Engineer: The starting design is a 75-residue minibinder against the zinc-dependent sulfurtransferase SufU from Deinococci.

Target: MGLLEELYREIILRHYKNPQNYGELPGARLRVKGENPSCGDQVELQIETDGQRITELRFLGQGCAISQASASLMTELVKGKSWEEALALERKFKAMVVDGAPPAPELGDLAALSGVHRLPARVKCATLAWNALEQAAREAAGG

Starting binder: SSERERERLYEELVRLFERMFRAFVRGDKREFRRARREFRRALKRYLGGATDEEIEEIAREAVDFFRKIVGRYDQ

Co-folded model of the target and the binder:
Amino acid sequence: MGLLEELYREIILRHYKNPQNYGELPGARLRVKGENPSCGDQVELQIETDGQRITELRFLGQGCAISQASASLMTELVKGKSWEEALALERKFKAMVVDGAPPAPELGDLAALSGVHRLPARVKCATLAWNALEQAAREAAGG
Amino acid sequence: SSERERERLYEELVRLFERMFRAFVRGDKREFRRARREFRRALKRYLGGATDEEIEEIAREAVDFFRKIVGRYDQ
């Protein structure tokens, strides 16, 4: 049984070690930071938007494997989507990691994080990037 | 070298395990069976010396593990 837990951990680590959309987005005017004060995890989203859609998205940050994997997978999932679609995906993601709902199919690879709901200390890690995205949506709407 | 080959087999196991998990979450039984079959073959190569019964037990336990991760209960 130790092998299966090890393989699952490696799925998470793979997304941590080879993140999608990591790096700066030069010229991005929408930049939003998030931080988990409990563990010091940090994320910064750098976004191009036309006000309706997320046209480009990159992230920077440091943190545990869960927070970085979540950021990587989130950015790949929501890039090109409308803000409305991205926030709908956020609700489904939070239902999964906070409430333990079965993973919605449109979450794709994020289903790998479904076990987080059993680890209350890690929920903030998994949601960090999504909270920053939500803040970015408010700024895009206000601005 | 055998160490390099073992690392390749382990990485293959990780990919197949994720493929099984994705199929499990989607309810895609055909894809799950295909991924499970390949996972069992890779597992046999990786563990060496393991009996077919031991390999089947690990593969069977993967379903219980996925249910635990997703929070589903078998009725």

How does it sit?

Analyst: All structures and effects on binding here are computed, with no assay behind them. From binder helix 1, Y10, V14 and F17 lie along target L4, L7, Y8 and E10, while F21 and V25 reach target A111, A112 and P103. Binder E18 and R22 form salt bridges with target R14 and D109, respectively. From helix 3, F65 and I69 meet target Y8.

Engineer: I only have budget for mutants that improve binding. Does V to L at position 14 with E to K at 61 qualify? V14 rests against target E10, and E61 grazes target L4.

Analyst: It doesn't; predicted binding goes down. No reliable pose emerges, so contacts can't explain the loss or assign it to either substitution.

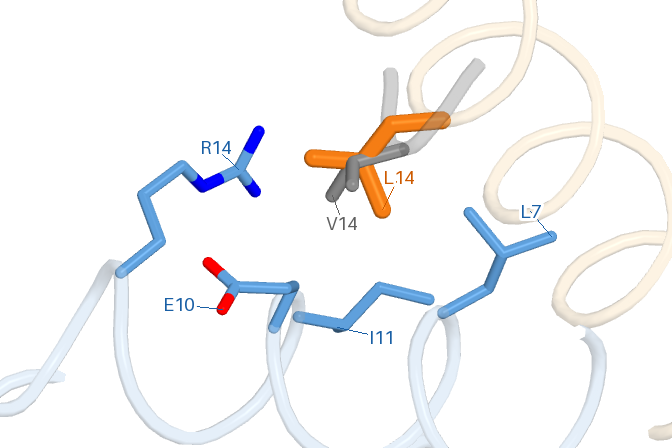
V to L at position 14 near target L7, E10, I11 and R14, with the old side chain gray, the new one orange and target residues blue. The close-ups each come from a single predicted structure, whose polar contacts are dashed; only those that persist from model to model count as bonds in the text.

Engineer: Take Y to R at position 10, V to N at 14 and F to V at 21. Y10 touches target L7 and E10, V14 target E10, and F21 target A111 and A112. Does this outperform the running best?

Analyst: No, it is predicted to underperform badly, with no dependable pose. All three substitutions remove nonpolar surface, which may be the shared cost.

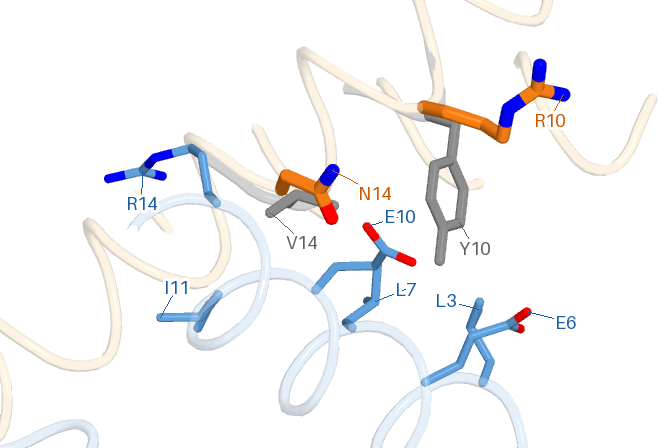
Y to R at position 10 and V to N at 14, overlaid on the earlier pose near target L7, E10 and R14.

Engineer: Would Y to R at position 10, I to V at 69 and R to E at 72 be a step backward? Y10 meets target L7 and E10, I69 meets target Y8, and R72 skims target P102.

Analyst: Yes, modelled binding worsens, and the placement is uncertain. Thinner packing around target L7 and Y8 is one possible cause.

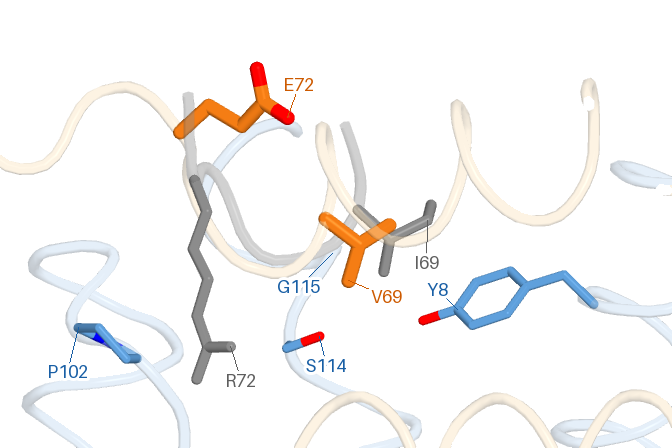
I to V at position 69 and R to E at 72, overlaid on the earlier pose near target Y8, P102 and S114.

Engineer: Binder V63 has no lasting contact with the target. Is V to P at position 63 an upgrade or a downgrade?

Analyst: A predicted downgrade, without a clear pose. Proline lacks the backbone NH that a helix uses for hydrogen bonding, so it probably distorts helix 3.

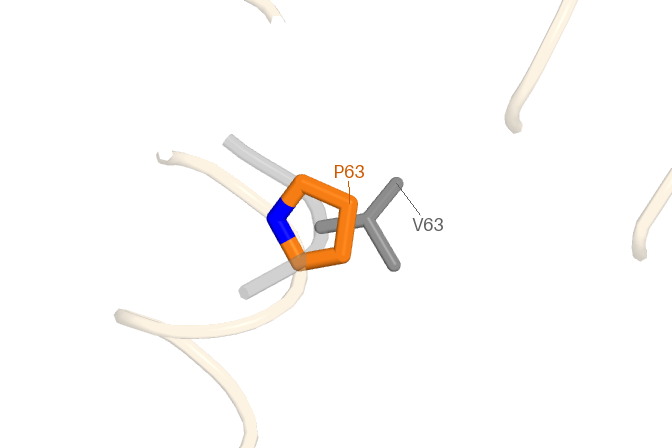
V to P at position 63, with no target residue near enough to draw.

Engineer: Next is S to G at position 1, E to K at 18 and I to V at 69. S1 has no steady partner, E18 engages target I11, R14 and H15 near D109, and I69 touches target Y8. Stronger or weaker than the running best?

Analyst: Weaker, by prediction. With no trustworthy pose, the three effects can't be separated. The starting design remains the running best.

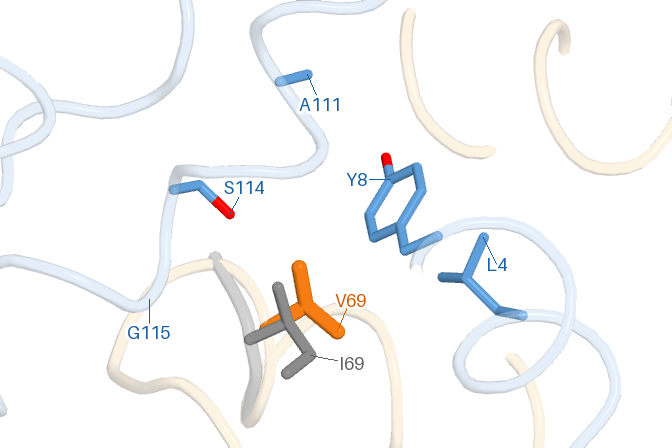
I to V at position 69 near target L4, Y8, A111 and S114.

Engineer: Would F to M at position 21, I to K at 69 and V to I at 70 outcompete the running best? F21 lies on target A111 and A112, I69 on target Y8, and V70 on target P102 and P103.

Analyst: Yes, plausibly it would, by a wide predicted margin. M21 keeps both alanines and adds target I11 and D109. K69 retains target Y8 and gains a salt bridge to E5 and a backbone hydrogen bond with S114. I70 touches target P103, while binder K68 loses its hydrogen bond to target R118. Flexible methionine and the new charge pair may both help. All three substitutions carry forward.

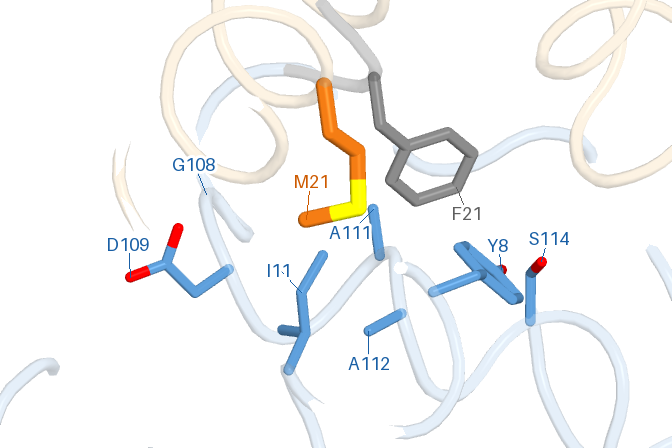
F to M at position 21 near target I11, D109, A111 and A112.

Engineer: Does V to M at position 14 with E to G at 61 earn a place in my budget? V14 now contacts target E10, I11 and R14, and E61 brushes target L4.

Analyst: It doesn't; computed binding drops sharply, and no pose is convincing. Methionine may fit poorly here, or glycine may loosen helix 3.

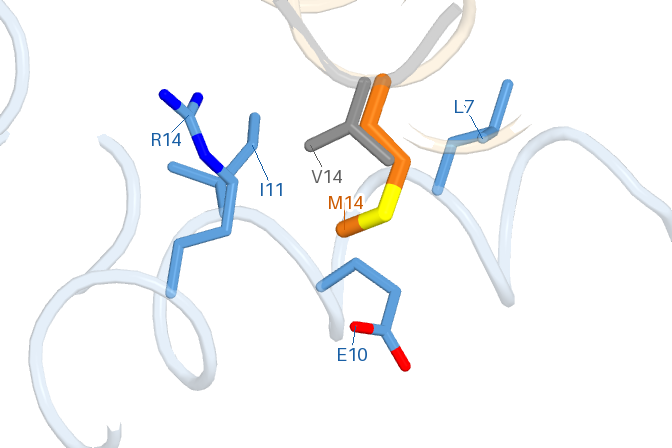
V to M at position 14, overlaid on the earlier pose near target L7, E10, I11 and R14.

Engineer: Binder K69 engages target E5, Y8 and S114. Does K to L at position 69 outperform the running best?

Analyst: No, it falls far short in the prediction. Its pose is unresolved, but leucine cannot pair with target E5, which suggests that lysine's charge and reach matter.

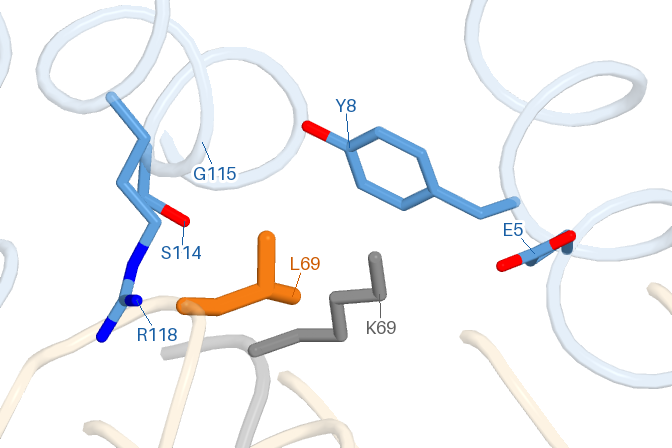
K to L at position 69 near target E5, Y8 and S114.

Engineer: Would V to L at position 14 with M to F at 21 be a step backward? V14 touches target E10, I11 and R14, and M21 touches target I11, D109, A111 and A112.

Analyst: Yes, binding is expected to worsen. L14 trades target I11 for L7. F21 gains target Y8, but binder positions 18, 21 and 22 all stop packing against target D109. The rigid ring may suit that spot less well, though both substitutions could contribute.

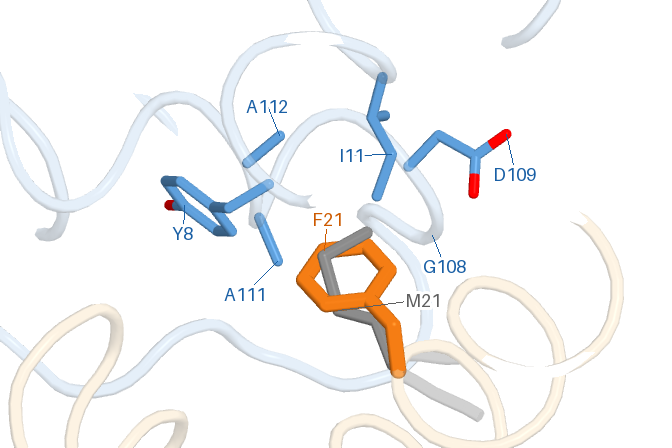
M to F at position 21 near target Y8, I11, D109 and A112.

Engineer: With M21 in that same patch, is M to Q at position 21 an upgrade or a downgrade?

Analyst: A large predicted downgrade, with no settled pose. Glutamine is similar in length, so the likely problem is burying a polar amide against target I11, A111 and A112.

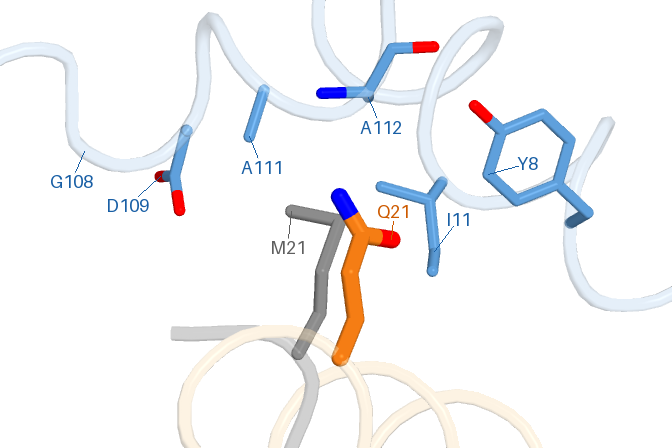
M to Q at position 21 near target I11, A111 and A112.

Engineer: Consider V to L at position 14 with R to A at 26. V14 sits against target E10, I11 and R14, and R26 only just reaches target P105. Stronger or weaker?

Analyst: Much stronger, as modelled, and it becomes the running best. L14 contacts target L7, E10 and R14, A26 settles against target P105, and binder F17 gains target I11. Leucine may fill the space better, and alanine may allow a closer approach. Since L14 also appears in two losing mutants, its value may depend on its companions.

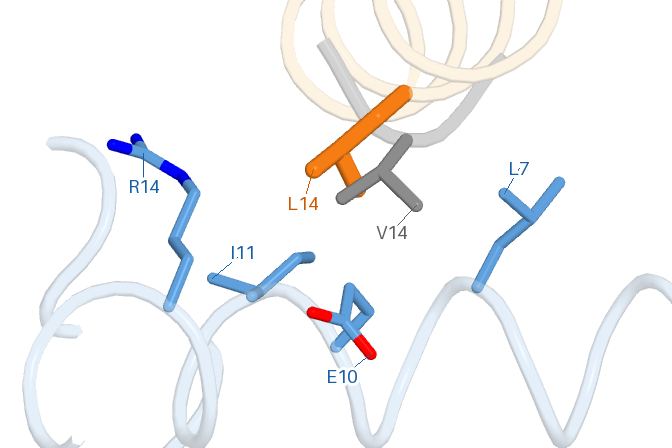
V to L at position 14 near target L7, E10, I11 and R14.

Engineer: Would L to M at position 14 with F to W at 66 outcompete that design? L14 covers target L7, E10 and R14, and F66 grazes target Y8.

Analyst: No, it is expected to lose heavily, and its placement is unclear. Both mutants with M14 fare badly, hinting that a branched side chain fits better, but the bulky tryptophan could also be responsible.

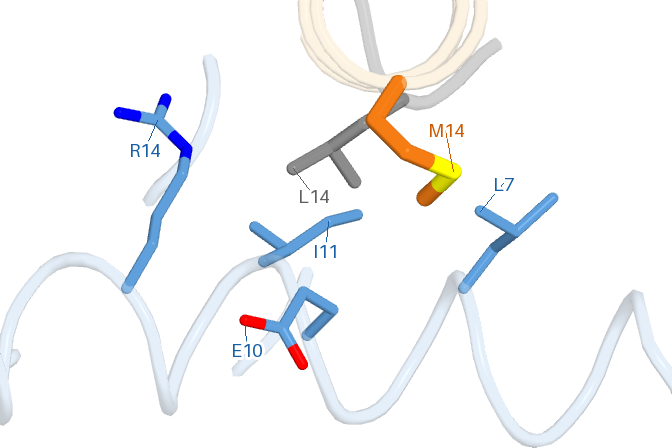
L to M at position 14, overlaid on the earlier pose near target L7, E10 and R14.

Engineer: Does R to K at position 22, with A to I at 62 and R to D at 72, qualify for my budget? R22 touches target G108 and pairs with D109, A62 skims target L4, and R72 rests on target P102.

Analyst: It doesn't; predicted binding falls steeply. Without a credible pose, an altered salt bridge, crowding at 62 and lost packing at 72 all remain possible.

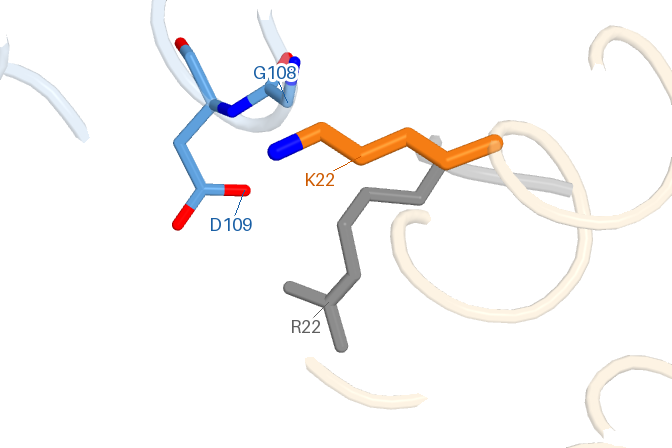
R to K at position 22, overlaid on the earlier pose near target G108 and D109.

Engineer: Does E to F at position 18 with E to Y at 61 outperform the running best? E18 touches target I11 and pairs with R14, close to D109. E61 lies at the fringe, by target L4.

Analyst: No, it underperforms severely in the prediction, leaving no firm pose. An aromatic ring may be unwelcome between charged target residues, although the tyrosine's share is unknown.

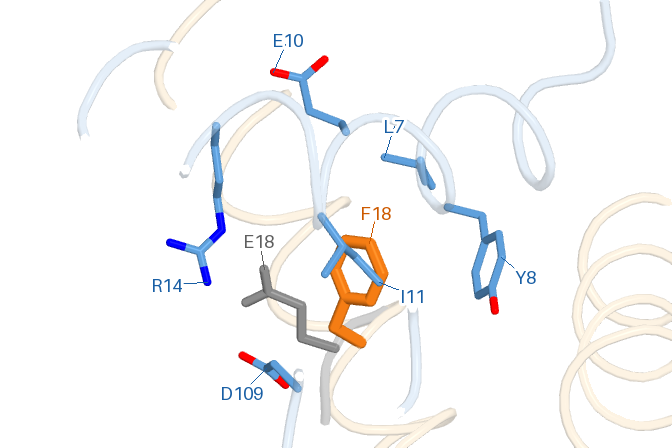
E to F at position 18, overlaid on the earlier pose near target I11, R14 and D109.

Engineer: Would F to L at position 17 with R to N at 72 be a step backward? F17 spans target L4, L7, Y8 and I11, and R72 meets target P102.

Analyst: Yes, computed binding worsens greatly. The pose is uncertain, but leucine may be too small to cover that nonpolar patch, and losing R72 could add to the cost.

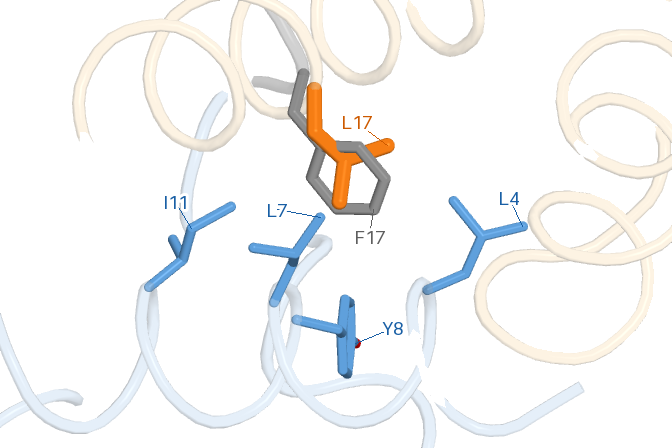
F to L at position 17 near target L4, L7, Y8 and I11.

Engineer: Is E to K at position 18, alone, an upgrade or a downgrade? E18 still contacts target I11 and R14, near D109.

Analyst: A predicted upgrade, and the new running best. K18 keeps target I11 and forms a salt bridge with D109 in place of the one with R14. Turning repulsion from D109 into attraction probably outweighs that loss. The earlier losing mutant with K18 has other substitutions and a different background, which may mask the benefit.

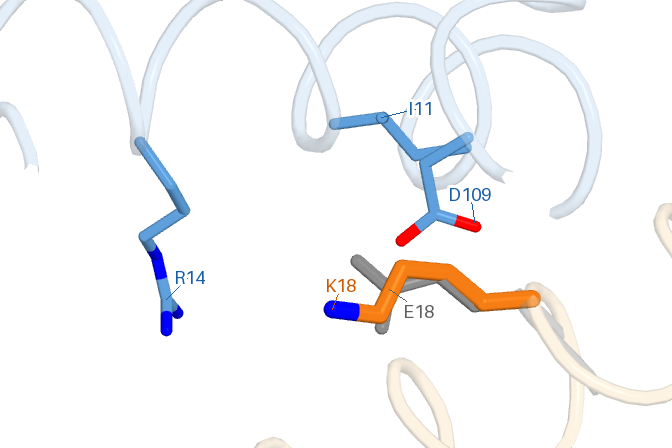
E to K at position 18 near target I11, R14 and D109.

Engineer: What about F to M at position 17, V to W at 25 and I to W at 70? F17 covers target L4, L7, Y8 and I11, V25 target P103 and P105, and I70 target Y8 and P103. Stronger or weaker?

Analyst: Far weaker, by prediction, with no reliable pose. Losing the ring at 17 may hurt, and two tryptophans may crowd the target's prolines.

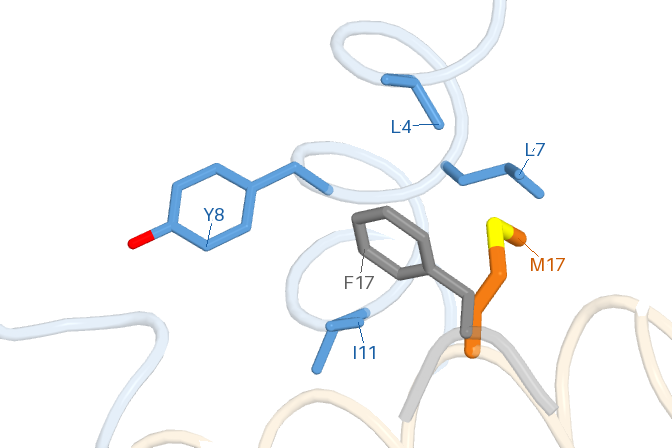
F to M at position 17, overlaid on the earlier pose near target L4, L7, Y8 and I11.

Engineer: Which design comes out best overall?

Analyst: The one carrying L14, K18, M21, A26, K69 and I70. It is predicted to bind far better than the start, with a confidently modelled interface.

Its sequence: SSERERERLYEELLRLFKRMMRAFVAGDKREFRRARREFRRALKRYLGGATDEEIEEIAREAVDFFRKKIGRYDQ

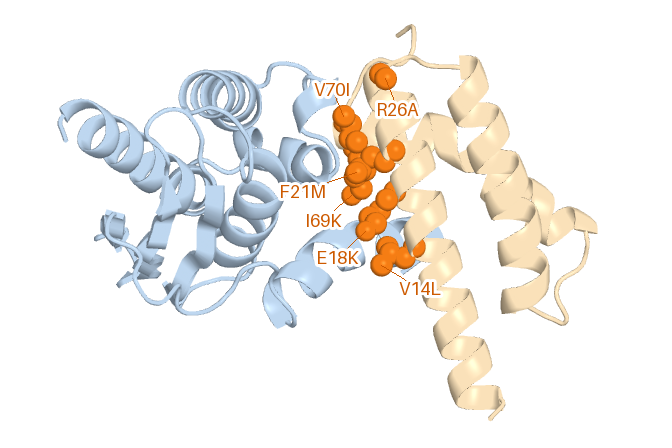
The whole final complex, with the target pale blue, the binder pale orange and side chains that differ from the start as orange spheres.

Engineer: What does this target want from a binder?

Analyst: The predictions favor nonpolar cover for target L4, L7, Y8 and I11, supplied by aromatic residues at binder positions 10, 17, 39 and 65 and leucine at 14. Position 21 does best with flexible, nonpolar methionine. Around that core, they favor positive charges: binder K69 for target E5, and binder K18 and R22 for target D109. Modestly sized side chains at binder positions 25, 26 and 70 suit target P103 and P105.

Single substitutions argue against glutamine at 21, leucine at 69 and proline at 63 in helix 3. Removing the rings at 10 or 17, putting methionine at 14 and adding bulky aromatics also look unfavorable, though that evidence comes only from combined substitutions.